# A minibinder against a viral tail completion protein

A phenylalanine on one of the target's strands marks this site, with a short helix and loops nearby. The target is the tail completion protein of a prokaryotic double-stranded DNA virus, and an 87-residue minibinder meets it through helices 1 and 3. Every structure and every change in binding here is a computational prediction, unconfirmed by measurement.

Target sequence: MGSTERTILTRVKSQLATINGGDSYNYDFSTADAVAIGSLHVGVAPRAPGIYLYPLNIQSSRNAGRTLLRNYDRELTIQIDVFVPRTAEGADNAVLAAVDAVSDVMKVLENDPEVNGTARDVELDVSAFDGEQIQLPGYGVGTIQMHIEYTERRGA

Starting binder: MSIEEFIEEFAELMEEYKEYVQMLRRGALSKEERRRLNEKMLPLFEEFESELDELLENPDELSEEEYQALRKIKIIIRIILRMLRSV

All mutations are in the binder. Each variant is made from, and compared with, the current lead, which is initially the starting design.

## Around the target's Phe129 and Tyr54

Q: Lys72 grazes target Gln133, and Ile75 rests on target Phe129. With Lys72 to Ile and Ile75 to Lys, is the variant predicted to bind less or more avidly?

A: Less avidly, in the model, which finds no reliable pose. A charge beside the phenylalanine ring may be unwelcome, but either mutation could be responsible.

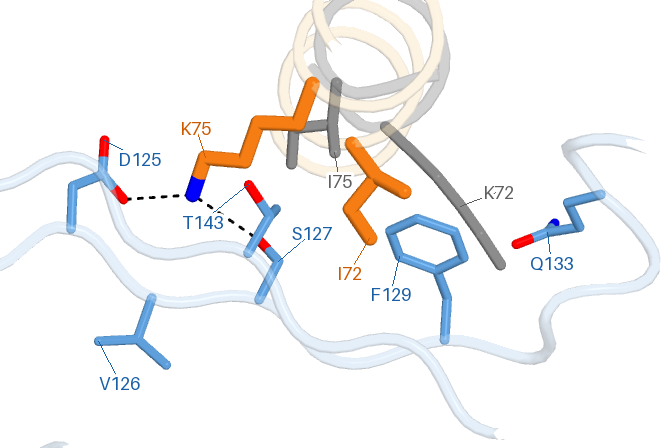
Lys72 to Ile and Ile75 to Lys near target Phe129 and Gln133, with old side chains gray, new ones orange and target residues blue. The close-ups each come from a single predicted structure, whose polar contacts are dashed; the discussion ignores those that don't recur across predictions.

Q: Ile79 also lies against target Phe129. Is predicted binding impaired by Ile79 to Val?

A: No, it is roughly preserved, and the lead is unchanged. Valine only brushes Phe129 and its neighbours, but new contacts elsewhere, including binder Ile75 on target Ser127, may compensate.

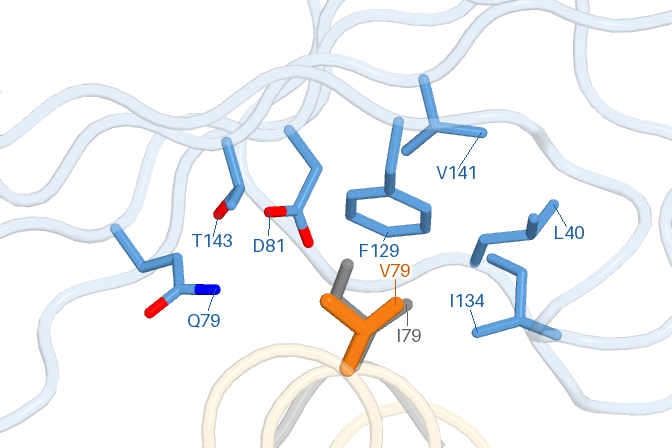
Ile79 to Val near target Phe129, Ile134 and Thr143.

Q: Tyr17 leans on target Gln135, while Lys72 and Ile75 meet target Gln133 and Phe129. Do Tyr17 to Arg, Lys72 to Arg and Ile75 to Val give the target a stronger predicted partner?

A: No, a weaker one is predicted, with uncertain placement. Losing the tyrosine's broad packing surface is one possible cause among the three.

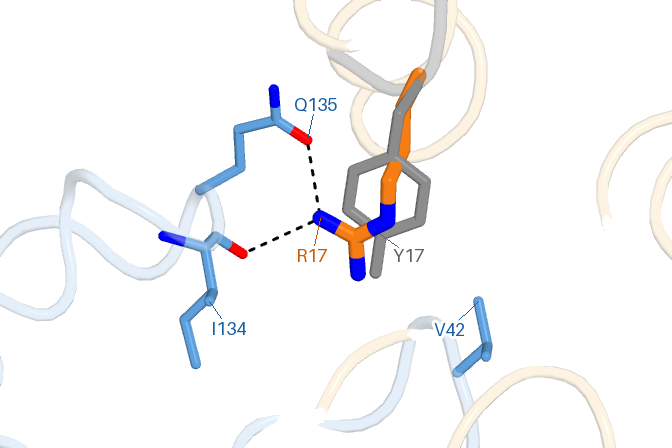
Tyr17 to Arg near target Val42, Ile134 and Gln135.

Q: Arg82 lies against target Tyr54. Would Arg82 to Asp be expected to compromise the binder's hold?

A: Unlikely; the modelled hold stays about the same, so the lead stands. Aspartate keeps that packing and hydrogen-bonds to Tyr54, while its backbone bonds to target Ser39, perhaps offsetting the loss of arginine.

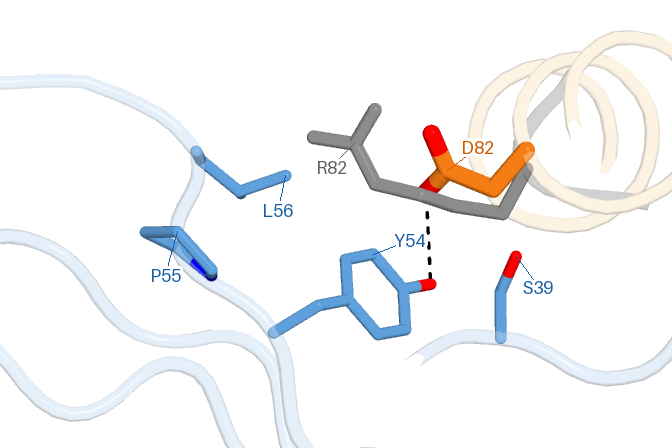
Arg82 to Asp near target Ser39 and Tyr54.

Q: Tyr17 touches target Gln135, Arg25 hydrogen-bonds to that residue's backbone, and Ile79 contacts target Phe129. With Tyr17 to Gln, Arg25 to Gly and Ile79 to Trp, is predicted binding less or more avid?

A: Far less avid, with no dependable pose in the model. Two contacts with Gln135 are put at risk and tryptophan may crowd the interface, but these effects cannot be separated.

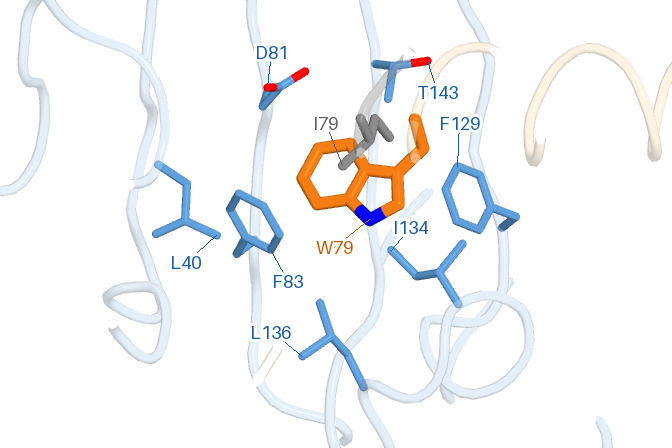
Ile79 to Trp near target Phe83, Phe129 and Ile134.

## Helix 1 and the target's Gly43 loop

Q: Leu24 sits against target Val42 and Gly43. Is predicted binding impaired by Leu24 to Val?

A: Not at all; the model shows it enhanced, and this variant becomes the current lead. Valine packs on Gly43 alone, and binder Arg25 gains a hydrogen bond to that glycine's backbone. The shorter side chain may let the loop settle closer.

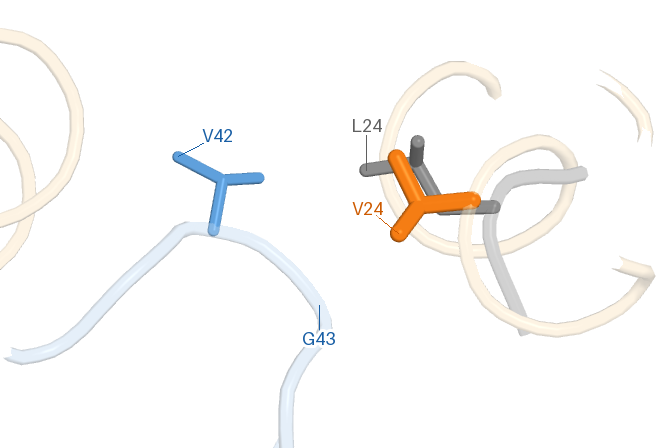
Leu24 to Val beside target Val42 and Gly43.

## Helix 3 along the target's strands

Q: Ile75 touches target Phe129, Arg78 hydrogen-bonds to target Gln145, and Ile79 meets target Phe129, Ile134 and Thr143. Do Ile75 to Gly, Arg78 to Leu and Ile79 to Val make a stronger predicted partner?

A: Yes, a stronger one is predicted, and all three carry forward. Gly75 only skims the target, Leu78 packs on Gln145 and bonds through its backbone to target Gln79, and Val79 rests on Ile134. Binder Lys72 and Ile76 now reach Phe129, while Val24 shifts from target Gly43 to Val42. Less bulk may seat the helix better, though no single mutation can take the credit.

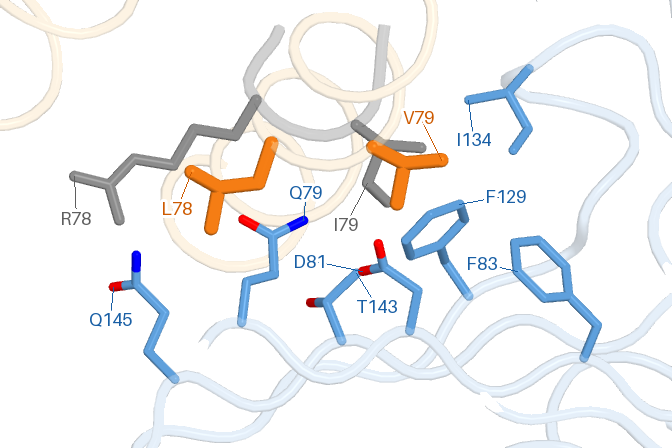
Arg78 to Leu and Ile79 to Val near target Gln79, Ile134 and Gln145.

Q: Gly75 makes only faint contact with target Ser127, Phe129 and Thr143. Would Gly75 to Trp be expected to compromise the hold?

A: Yes, the computed hold loosens. Tryptophan spreads over target Asp125, Val126, Ser127, Thr143 and Gln145, but binder Lys72 loses Phe129 and Leu78 loses its packing on Gln145. The large ring probably displaces the helix, so added contact need not help.

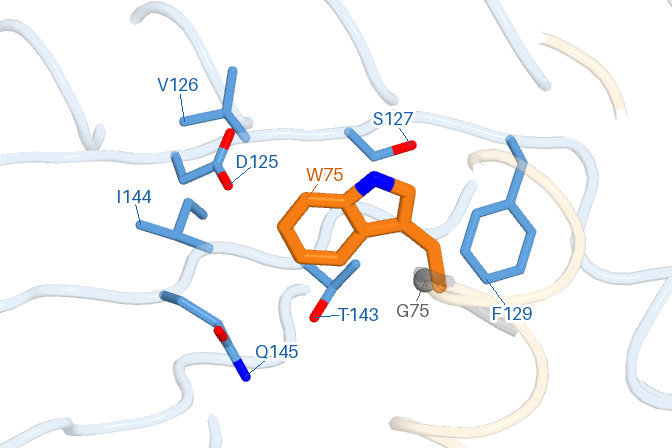
Gly75 to Trp near target Asp125, Ser127, Thr143 and Gln145.

## The target's loops and neighbouring strands

Q: Arg25 hydrogen-bonds to the backbone of target Gly43 and Gln135, Arg71 does so at target Val126, and Leu84 grazes target Val42. With Arg25 to Tyr, Arg71 to Glu and Leu84 to Pro, is predicted binding less or more avid?

A: Far less avid, and the model cannot place the binder with confidence. Plausibly, the arginines' hydrogen bonds are missed, glutamate repels target Asp125, or proline distorts the helix end.

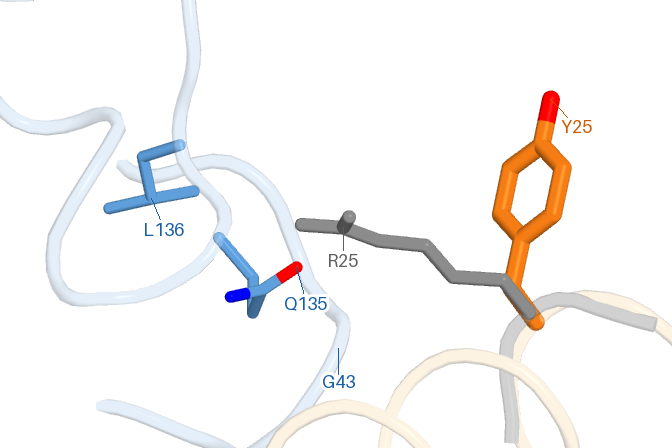
Arg25 to Tyr near target Gly43 and Gln135, with the variant laid onto the earlier design's pose.

Q: Ile76 contacts target Phe129, Gln133 and Ile134, Val79 meets target Ile134, and Met83 covers target Leu40, His41 and Val42. Is predicted binding impaired by Ile76 to Val, Val79 to Thr and Met83 to Trp?

A: Yes, severely, in the model. Val76 keeps the same partners, Thr79 trades its packing for a hydrogen bond to target Thr143, and Trp83 additionally reaches target Phe83, Ile134 and Leu136. Binder Val24 loses Val42. Crowding, or a polar group in an oily patch, could be the cost.

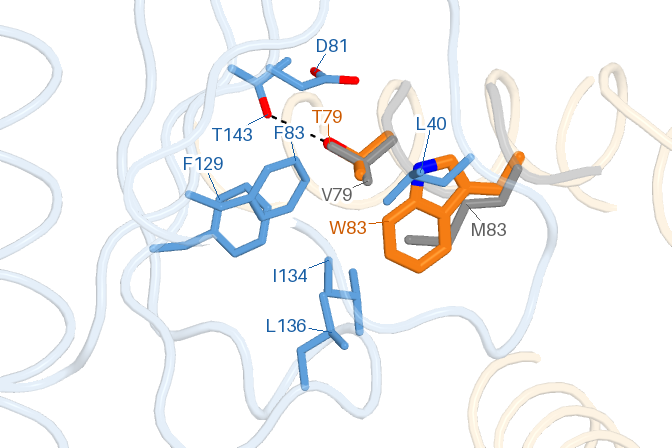
Val79 to Thr and Met83 to Trp near target Phe83, Ile134 and Thr143.

Q: Arg71 bonds to the backbone of target Val126, Met83 lies across target Leu40 to Val42, and Leu84 brushes that valine. Do Arg71 to Lys, Met83 to Glu and Leu84 to Ile make a stronger predicted partner?

A: No, a much weaker one is predicted, without a trustworthy pose. A charge against the largely nonpolar loop is the likeliest explanation, though it is not tested alone.

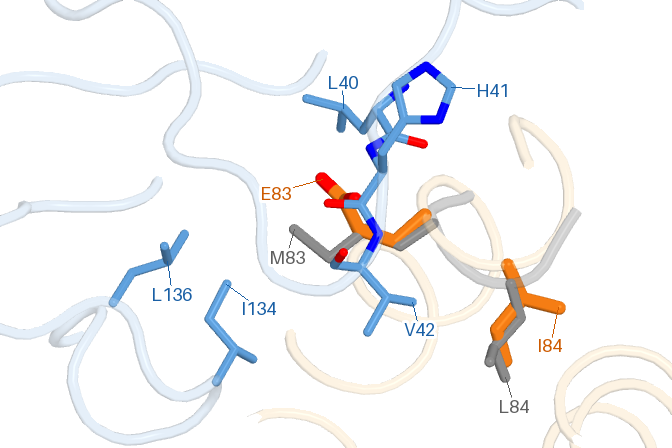
Met83 to Glu and Leu84 to Ile near target Leu40, His41 and Val42, with the variant laid onto the earlier design's pose.

Q: Ile76 touches target Phe129, Gln133 and Ile134, and Leu78 touches target Gln145. Arg82 packs on target Tyr54 and Gln79, bonds to the backbone of target Gly38 and forms a salt bridge with target Asp81. Would Ile76 to Met, Leu78 to Ala and Arg82 to Leu be expected to compromise the hold?

A: Yes, a weaker hold is predicted. Met76 keeps the same partners, but Ala78 gives up Gln145 and Leu82 retains only Tyr54. Binder Arg25 also loses its bond to target Gly43. These losses probably add up.

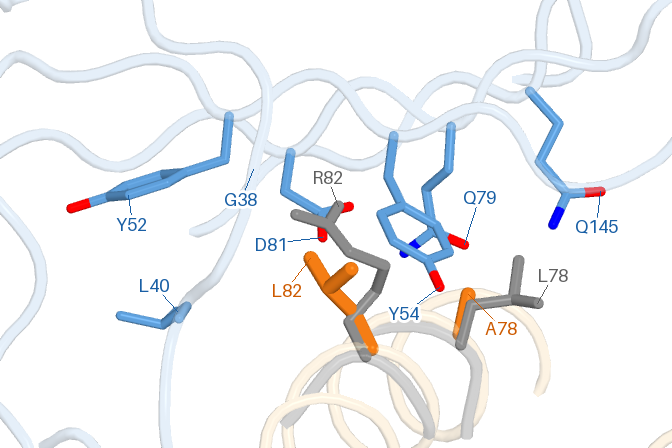
Leu78 to Ala and Arg82 to Leu near target Tyr54, Asp81 and Gln145.

Q: Lys18 rests on target Gln135, Tyr20 packs against target Val42, and Leu84 just reaches the same valine. With Lys18 to Ile, Tyr20 to Asp and Leu84 to Asp, is predicted binding less or more avid?

A: Far less avid, by computation. Ile18 keeps Gln135, and Asp84 touches target His41 and makes backbone hydrogen bonds with target Leu40 and Val42. However, Asp20 has no lasting contact, and binder Tyr17 and Val24 also leave Val42. Losing this nonpolar cover likely outweighs the new bonds.

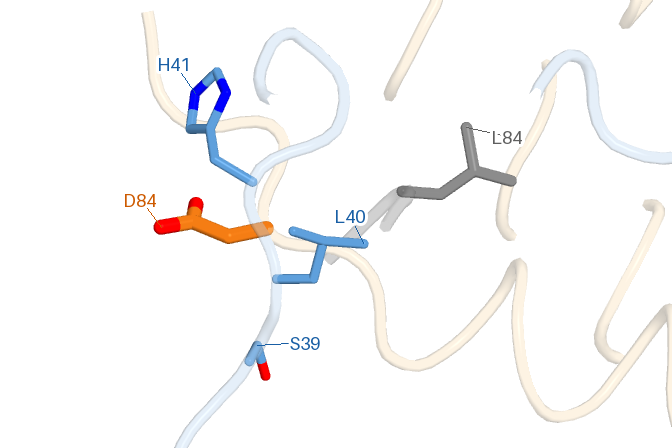
Leu84 to Asp near target Ser39, Leu40 and His41, with the old binder laid onto the new pose.

## The target's polar side chains

Q: Lys18 lies along target Gln135. Is predicted binding impaired by Lys18 to Arg?

A: No, it is about preserved, and the lead keeps its lysine. Arginine makes the same contact, presumably because both are long and flexible.

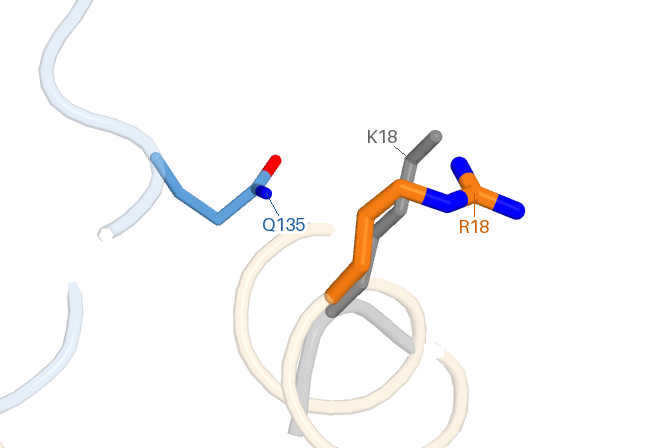
Lys18 to Arg beside target Gln135.

Q: Arg82 engages target Gly38, Tyr54, Gln79 and Asp81. Does Arg82 to Lys make a stronger predicted partner?

A: No, a weaker one is predicted. Lysine packs on target Leu40 and Tyr54 but lacks the salt bridge and Gly38 bond, and binder Ser86 loses its bond to Leu40. Charge alone seems insufficient. Aspartate may have been tolerated earlier because arginine had not yet formed those links.

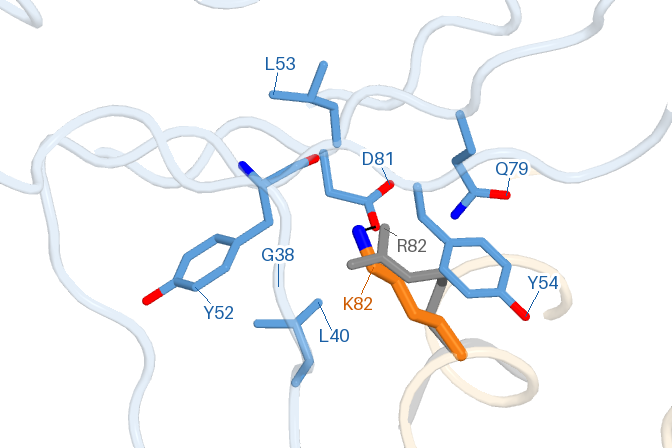
Arg82 to Lys near target Gly38, Tyr54 and Asp81.

Q: Met14 barely reaches target Gln133, and Lys72 lies on target Phe129. Would Met14 to Lys and Lys72 to Glu be expected to compromise the hold?

A: Unlikely; the predicted hold tightens, making this the current lead. Both new residues hydrogen-bond to Gln133, whose amide can both donate and accept, and Glu72 still packs on Phe129. Binder Arg71 gains a salt bridge with target Asp125, and Val79 reaches Phe129, though Arg82 loses its Gly38 bond. The paired hydrogen bonds plausibly help, but neither mutation is isolated.

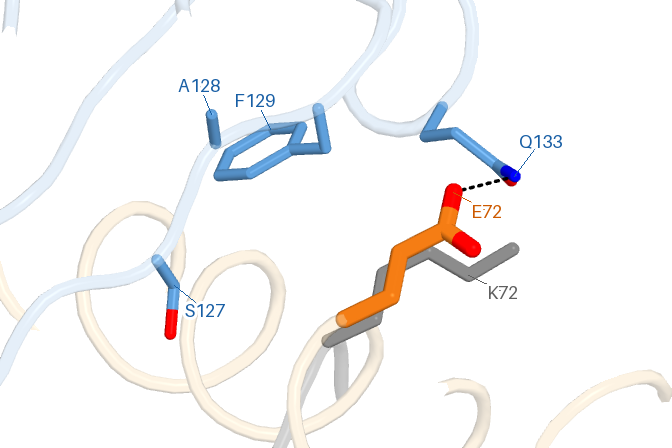
Lys72 to Glu near target Phe129 and Gln133.

## The complex as a whole

This variant is the best overall, with a confidently modelled interface and far better predicted binding than the start. It carries Met14 to Lys, Leu24 to Val, Lys72 to Glu, Ile75 to Gly, Arg78 to Leu and Ile79 to Val.

Final binder: MSIEEFIEEFAELKEEYKEYVQMVRRGALSKEERRRLNEKMLPLFEEFESELDELLENPDELSEEEYQALREIKGIILVILRMLRSV

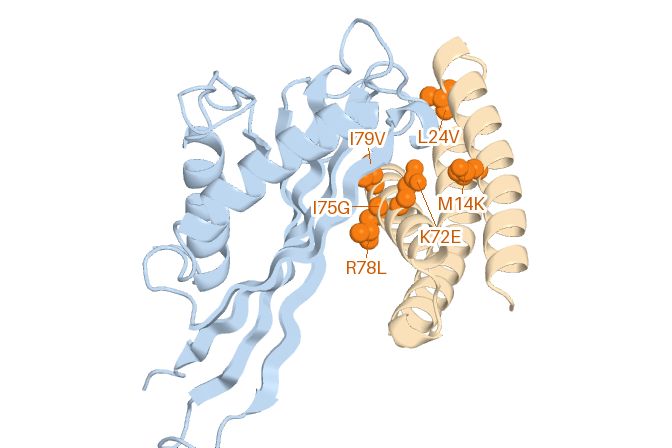
The final complex, with the target pale blue, the binder pale orange and side chains that differ from the start as orange spheres.

## What the target wants

The predictions favor modest nonpolar side chains at the centre: binder Ile76, Val79 and Ile80 over the target's Phe129 and Ile134 patch, with little bulk at binder position 75. They also favor covering the target's Leu40 to Val42 loop with binder Tyr17, Tyr20, Val24 and Met83.

Around this core, they favor complementary polar groups: binder Lys14 and Glu72 at target Gln133, Arg25 at the backbone of target Gly43 and Gln135, and Arg71 at target Asp125. Binder position 82 prefers arginine to lysine, while position 18 accepts either.

They disfavor tryptophan at binder position 75. More tentatively, since these mutations come only in combinations, they disfavor tryptophan at 79 or 83, acidic residues at 20 or 83, and replacing Arg25 or Arg71.